# Fitting a nanobody to ClpS

How does one small protein satisfy acidic side chains, exposed backbone and greasy helix surfaces all at once? That is the problem posed by this site on ClpS, the ATP-dependent Clp protease adapter protein from Pseudomonadota. Polar groups need partners to replace the water they lose, while nonpolar ones need a matching shape.

The target sequence: MAKTLSRPLLQQQNANRVGPTRKPGLDLLEKDEVKAKRPSMWNIVFYNDDYTSMDFVVFALIGVFHRSTEDALALTLAVHTQGKGIAGTYPFEIAEQKQCEVLLMAKIEEHPLRVEIERV

The starting nanobody: EVQLVESGGGLVQPGGSLRLSCTTSTSILRMPSLGWYRQAPGKQRELVASIDLGGDTDYADSMKGRFTISRDNARNTVFLEMNNLTTEDTAVYYCNAEGFLSLSRTRDYWGQGTQVTVSS

Predicted starting complex, target first:
């Protein structure tokens, strides 16, 4: 099941209030979080091997990474010809989730597909 | 099993043109490489042209400028347009497809061949 990312409904503290003093709140927390750390981006990399089927790789690229059929075929060809290919690029938590999802799918189908994540 | 059916061969005068067609029994989107080879009597089979899944082409040096390979993914067909034919082009022309068995492994499939004869 696809997870809804990132946009939980915020509990607004009466944000439309008018007054001379602004209370610290969501704006302050958001600014502090941004100042503290930038989100890092991570590549999810598929590696070539002798046993994984092309159909499985195409299926995973469409289903988990939402690639078009044409893009999935091109990426599969790149894995074949170049030894590896980038399935997608995401923040760390999402990249790790998608890596685990593909590895579980591969295990169920008994494919030895190697899937790694690497910081951009 | 993948089957390849060539057509379009025949007798043509020097300076003439022919278009060869090769239709596959399965999707050419599953084939990293498609090509045409030829074999004249007493000679080894030689590459004429190849085209990969991404559309990149390769031609034997003696064919450049005269021959054009192309593909029609919707019809599972690869073509060879041959122009300015000479008697040295007389040969049996074979369609070749390299099909995926896995990400890294492929198998070659060959058609039965179509005769091209260039003669006055």
């Amino acid at each position: 099941m696809a997870k809804t990312l990132s946009r939980p409904l915020l509990q607004q503290q009466n944000a439309n209030r008018v007054g001379p003093t602004r209370k610290p709140g969501l704006d302050l927390l958001e600014k502090d979080e941004v100042k503290a750390k930038r989100p890092s981006m991570w590549n999810i990399v598929f590696y070539n091997d002798d046993y994984t089927s092309m159909d499985f790789v195409v299926f995973a690229l469409i289903g988990v990474f939402h690639r078009s059929t044409e893009d999935a075929l091109a990426l599969t060809l790149a894995v074949h010809t170049q030894g590896k290919g980038i399935a997608g690029t995401y923040p760390f938590e999402i990249a790790e989730q998608k890596q685990c999802e593909v590895l579980l799918m591969a295990k169920i189908e008994e494919h030895p597909l190697r899937v790694e994540i690497e910081r951009v | 099993e993948v089957q390849l059916v060539e057509s379009g061969g025949g007798l043509v005068q020097p300076g003439g043109s022919l278009r060869l067609s090769c239709t596959t029994s399965t999707s050419i989107l599953r084939m990293p490489s498609l090509g045409w080879y030829r074999q004249a009597p007493g000679k080894q089979r030689e590459l004429v042209a190849s085209i990969d899944l991404g559309g990149d082409t390769d031609y034997a040096d003696s064919m450049k400028g005269r021959f054009t390979i192309s593909r029609d993914n919707a019809r599972n067909t690869v073509f060879l347009e041959m122009n300015n034919l000479t008697t040295e082009d007389t040969a049996v022309y074979y369609c070749n497809a390299e099909g995926f068995l896995s990400l890294s492994r492929t198998r070659d499939y060959w058609g039965q061949g179509t005769q091209v004869t260039v003669s006055s």

Every structure here is computed, and every change in binding reflects a model's assessment of the predicted interface rather than a measurement. Residues are numbered sequentially along each chain, not by an antibody scheme.

At the start, the binder's CDR3 loop sets L103 among target N48, T52, V57 and V79, while its CDR1 loop reaches target D55 and L73. Each trial edits the best design so far, the incumbent.

## R105H

True or false: R105H boosts the binder's predicted affinity for ClpS? False; it falls sharply.

In CDR3, R105 lies against target D50 and hydrogen-bonds to its backbone. Histidine is shorter and mostly uncharged, so it plausibly suits this acidic loop less well. The variant cannot be placed reliably, leaving its contacts unknown. R105 stays.

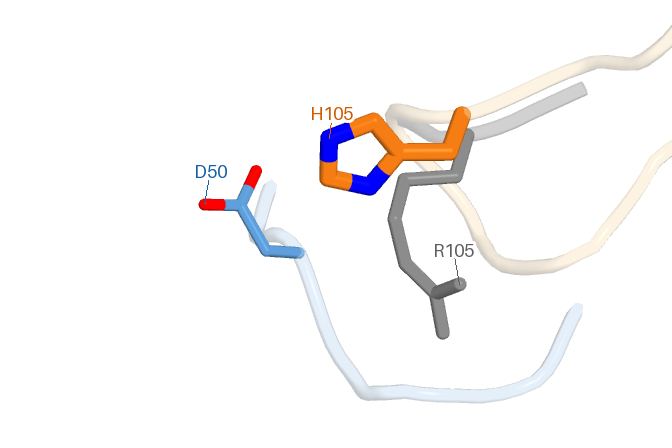
R105H beside target D50, with the old side chain in gray, the new one in orange and the target in blue. Each close-up shows one of several predicted models, with close polar atoms joined by dashes; the text counts only contacts that most of the models share.

## G54A

Which is predicted to bind more tightly, the G54A variant or the incumbent? The variant, by a wide margin.

This CDR2 position only grazes target L77, as either glycine or alanine, so the contacts do not explain the gain. Alanine restricts the backbone more than glycine and may steady the loop. G54A is carried forward.

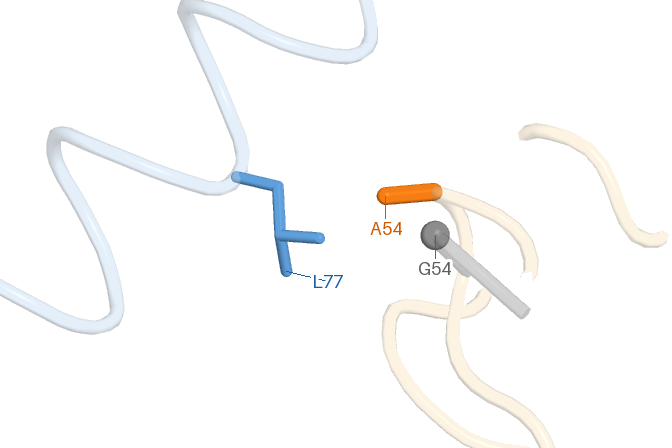
G54A near target L77.

## L53D/L103G

The L53D/L103G variant and the incumbent bind about equally in the model: true or false? False; the variant is predicted to bind far worse.

Binder L53, in CDR2, rests on target L73, and binder L103 nestles among target N48, T52, V57 and V79. No dependable pose emerges after the edits. Putting a charge beside a leucine could hurt, as could deleting a well-packed side chain, but the trial cannot separate the two.

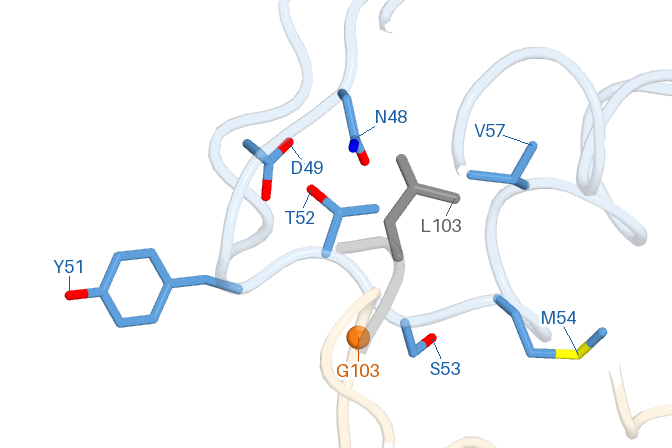
L103G, with the variant laid onto the earlier design's pose, among target residues including N48, T52 and V57.

## F100Y

Would the F100Y variant be expected to bind more weakly than the incumbent, or more strongly? More weakly, most likely.

F100, in CDR3, sits against target M54 and H80. Tyrosine keeps both contacts, while binder P32 gains packing on target H80 and binder S104 a hydrogen bond to the backbone of target D50. None of this explains the loss, though the added hydroxyl may be awkward to accommodate. The edit is dropped.

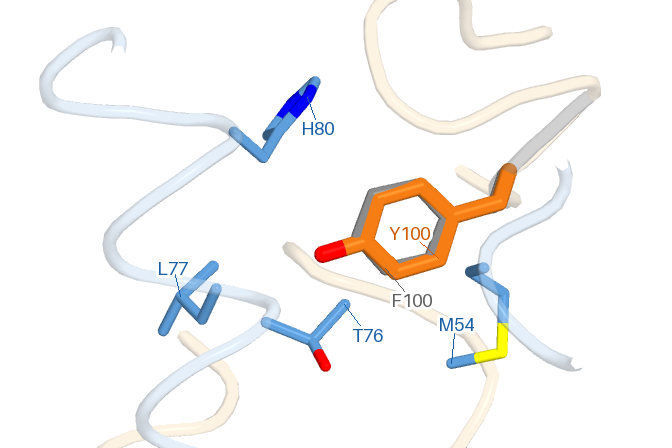
F100Y with target M54, T76, L77 and H80.

## F100S

Should we expect F100S to leave binding intact, or change it? Leave it intact: predicted binding is about the same.

Serine still meets target M54 but loses H80. Meanwhile, binder P32 settles against both, and binder R30 adds packing on target D55. These CDR1 contacts may make up for the missing ring. With no clear gain, the incumbent keeps F100.

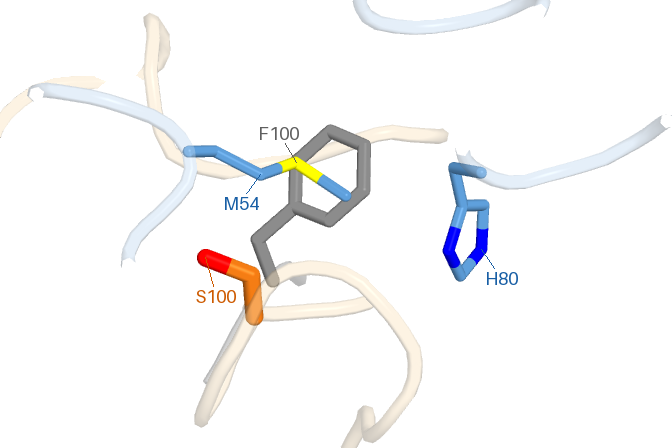
F100S with target M54 and H80.

## T106Q

True or false: T106Q raises the computed affinity? False; it drops steeply.

T106, in CDR3, only brushes target H80, and the glutamine variant has no trustworthy placement. So faint a contact does not account for the result. Perhaps threonine's branched side chain helps shape the loop, and it stays.

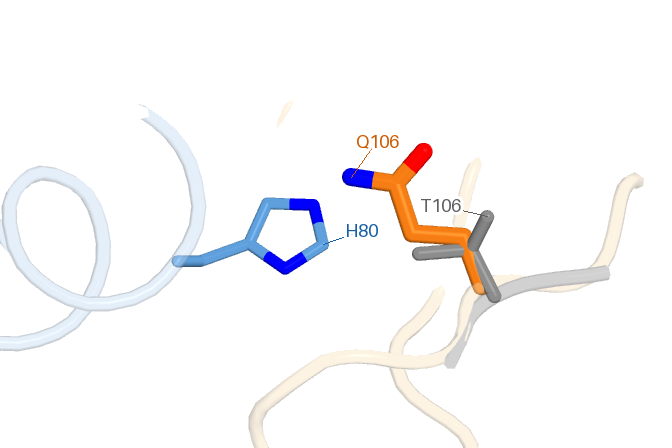
T106Q near target H80.

## G99H/D108E

Between the G99H/D108E variant and the incumbent, which has the tighter modelled binding? The variant.

Neither CDR3 position makes a lasting contact with ClpS, before or after. The benefit may be indirect, through the conformation of the loop between them, and neither edit can be credited alone. Both join G54A in the incumbent.

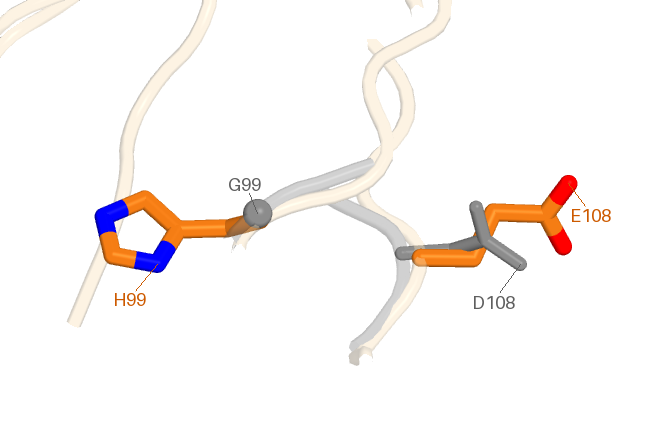
G99H/D108E, with no target residue close enough to be drawn.

## R30Y/P32N

Is it true that the R30Y/P32N variant and the incumbent have about equal predicted affinity? No; the variant's is much lower.

In CDR1, R30 forms a salt bridge with target D55. Tyrosine replaces that with a hydrogen bond and lies against target D55, V58 and L73. Binder position 32 skims target L77 and H80 either way. Losing the charge pair is a plausible cost, but so is losing proline's rigidity. Neither edit is kept.

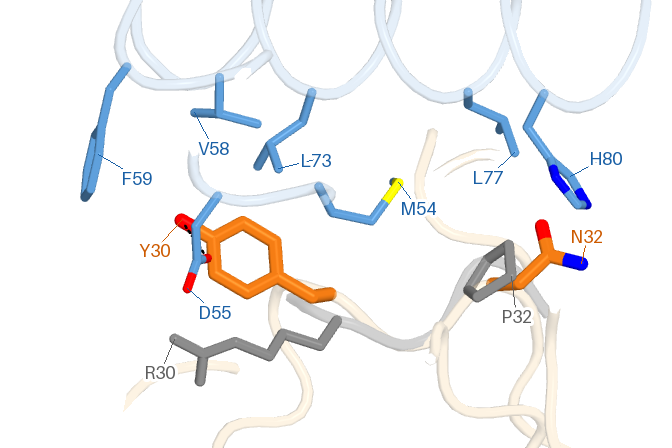
R30Y/P32N with target residues including D55, V58, L73, L77 and H80.

## D52E

Would D52E make predicted binding weaker or stronger than the incumbent's? Much weaker, most likely.

Binder D52, in CDR2, presses against target L77, whereas glutamate hardly reaches it. The charge is unchanged, which points to geometry: the longer side chain probably cannot sit where aspartate does. D52 remains.

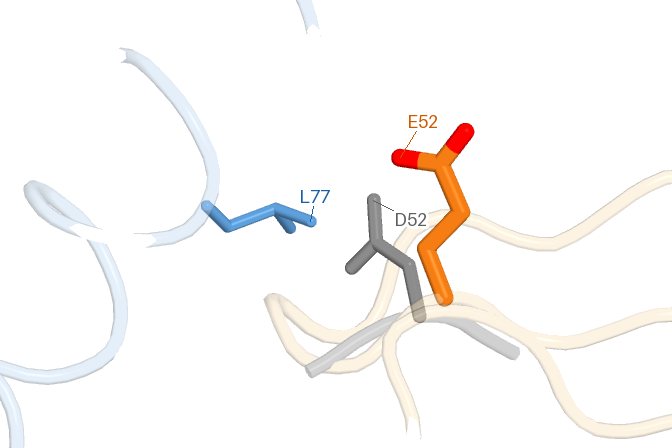
D52E beside target L77.

## L103I

Should we expect L103I to preserve binding, or alter it? Preserve it; the two designs are predicted to be about level.

Isoleucine retains packing on target N48, T52 and V57, trading V79 for D49, and its backbone still hydrogen-bonds to target T52 and H80. Binder R30 also picks up target M54, and binder P32 target H80. A nonpolar side chain of the same size apparently serves equally well, and the incumbent keeps leucine.

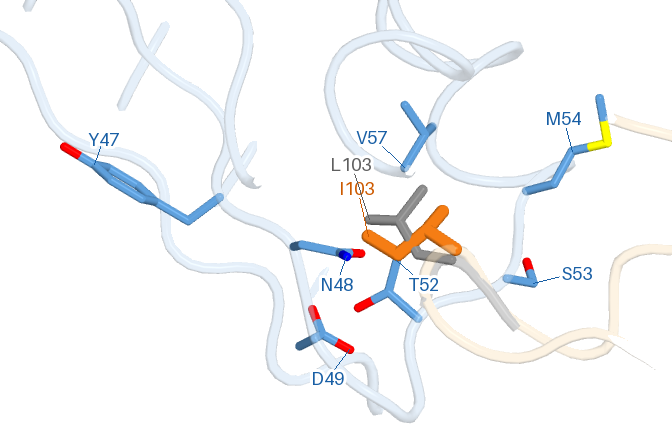
L103I among target residues including N48, D49, T52 and V57.

## S102R

True or false: S102R improves the modelled affinity? False; it goes down a long way.

S102, in CDR3, hydrogen-bonds to the backbone of target D50 and leans on Y51. Arginine spreads across target D50, Y51 and T52, bonding to the backbone of Y51 instead. A positive charge looks attractive beside an acidic loop, but serine's compact, well-placed hydroxyl seems to matter more. S102 stays.

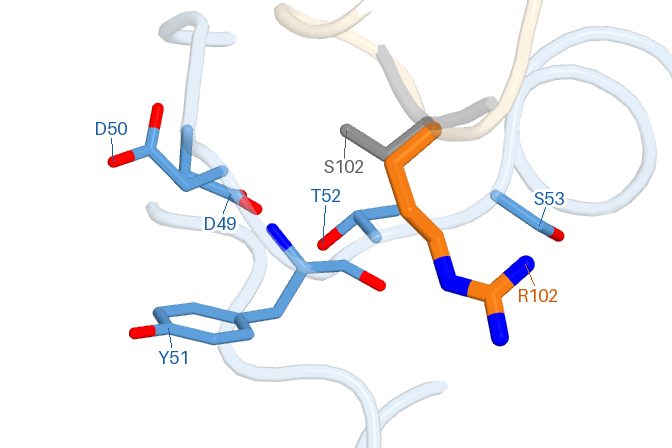
S102R along the target stretch from D49 to S53.

## F100L

Which should bind more tightly according to the model, the F100L variant or the incumbent? The incumbent, by far.

Phenylalanine's contacts with target M54 and H80 give way to a complex that cannot be modelled with confidence. Since serine is tolerated here, lost bulk or aromaticity alone cannot be the reason. Leucine's branched shape may fit poorly, though no contact shows this. The edit is discarded.

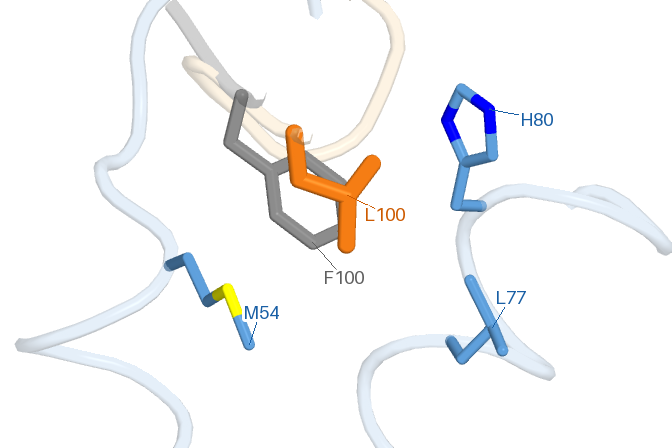
F100L with target M54, L77 and H80.

## F100G

The F100G variant matches the incumbent in predicted binding: true or false? False; it comes out worse.

Glycine loses target H80 and scarcely touches M54. Binder P32 takes up both contacts, as it does with F100S, and binder A54 meets target A74. Unlike serine, however, glycine has no side chain to rest on target M54, and it may also loosen CDR3. F100 is retained.

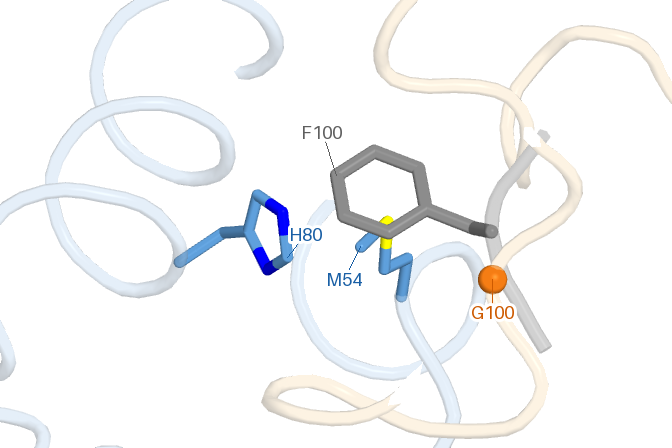
F100G with target M54 and H80.

## P32V

Would the P32V variant be predicted to bind more weakly than the incumbent, or more strongly? More strongly, most likely.

In the incumbent's CDR1, proline only skims target L77 and H80. Valine packs against H80, while binder R30 gains contact with target M54 and binder A54 with target A74. A small branched side chain may seat the binder more snugly against these helices. P32V is carried forward.

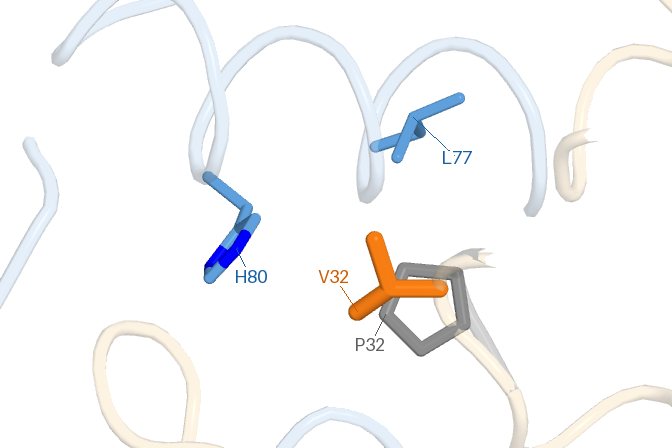
P32V beside target L77 and H80.

## F100Y alongside V32

True or false: F100Y boosts predicted affinity now that the binder carries V32, H99 and E108? False; this time the fall is large.

Tyrosine again keeps the contacts with target M54 and H80, but packing is lost elsewhere: binder R30 from target M54, binder L53 from target L77, and binder A54 from target A74. The extra hydroxyl may nudge CDR1 and CDR2 out of position. The incumbent stands.

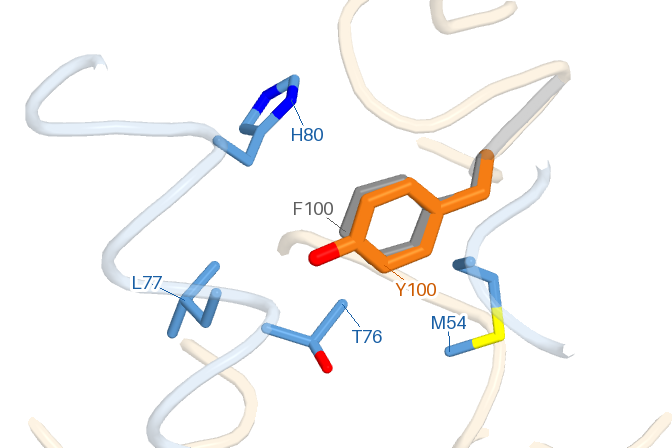
F100Y in the V32 design, with target M54, T76, L77 and H80.

## L103H/T106L

Compare the L103H/T106L variant with the incumbent: which has the tighter computed binding? The incumbent, by a large margin.

The binder adopts a different pose. Its residue 103 leaves target N48, T52, V57, V79 and H80 for a backbone hydrogen bond to D55. Its residue 106 goes from brushing target H80 to brushing I62 and T69. Polar histidine may suit leucine's niche badly, but T106Q shows that position 106 is sensitive too. Both edits are dropped.

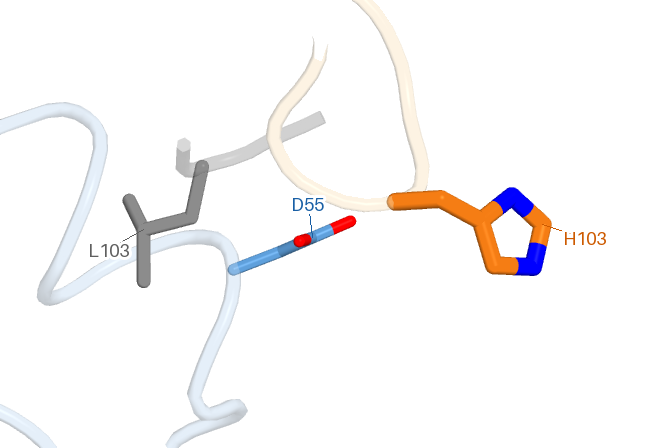
L103H near target D55, with the old binder laid onto the new pose.

## L29A/R30Q

Should we expect L29A/R30Q to leave binding as it is, or change it? Change it, for the worse, the model predicts.

In CDR1, L29 rests on target L73, which alanine hardly reaches. Glutamine keeps arginine's contact with target M54 but turns the salt bridge with D55 into a hydrogen bond. Binder V32 also loses its packing on target H80. Reduced packing, lost charge or both could be responsible, and neither edit is kept.

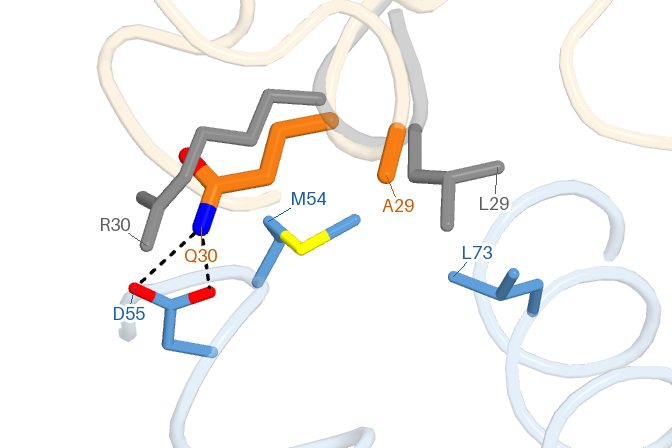
L29A/R30Q with target M54, D55 and L73.

## The design with P32V/G54A/G99H/D108E

The best design overall carries P32V/G54A/G99H/D108E. Its interface is modelled with confidence, and it is predicted to bind far better than the starting nanobody.

Its sequence: EVQLVESGGGLVQPGGSLRLSCTTSTSILRMVSLGWYRQAPGKQRELVASIDLAGDTDYADSMKGRFTISRDNARNTVFLEMNNLTTEDTAVYYCNAEHFLSLSRTREYWGQGTQVTVSS

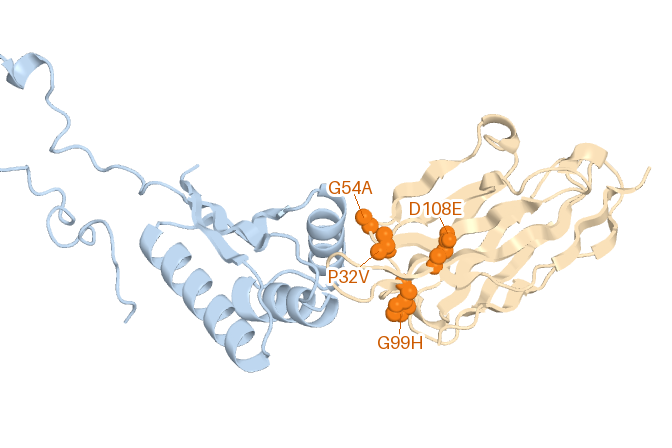
The whole final complex, with the target in pale blue, the binder in pale orange and the side chains that differ from the start as orange spheres.

## What ClpS wants from a binder

The predictions favor a CDR3 that follows the target loop from N48 to T52 closely. That means a small hydrogen-bonding serine at binder position 102, leucine or isoleucine at 103, and arginine at 105. Binder S104 also bonds to this loop, though no trial tests it. At binder position 100, phenylalanine and serine both serve, while tyrosine, leucine and glycine fare worse, so no simple size rule applies.

Along the target helices, the favored design pairs binder R30 with target D55 and lays binder L29 and L53 on target L73, although these positions are only edited in combination. The predictions also prefer a short aspartate at binder position 52 beside target L77, valine at 32 against target H80, and alanine at 54 near target A74. Away from direct contact, they favor binder H99 and E108 as a pair.

The models argue against enlarging binder S102, lengthening D52, replacing T106 with glutamine or R105 with histidine, and combinations that remove the charge at 30 or the aliphatic side chain at 103. The predicted gains come from positions that start with little or no target contact, with the central contacts left in place.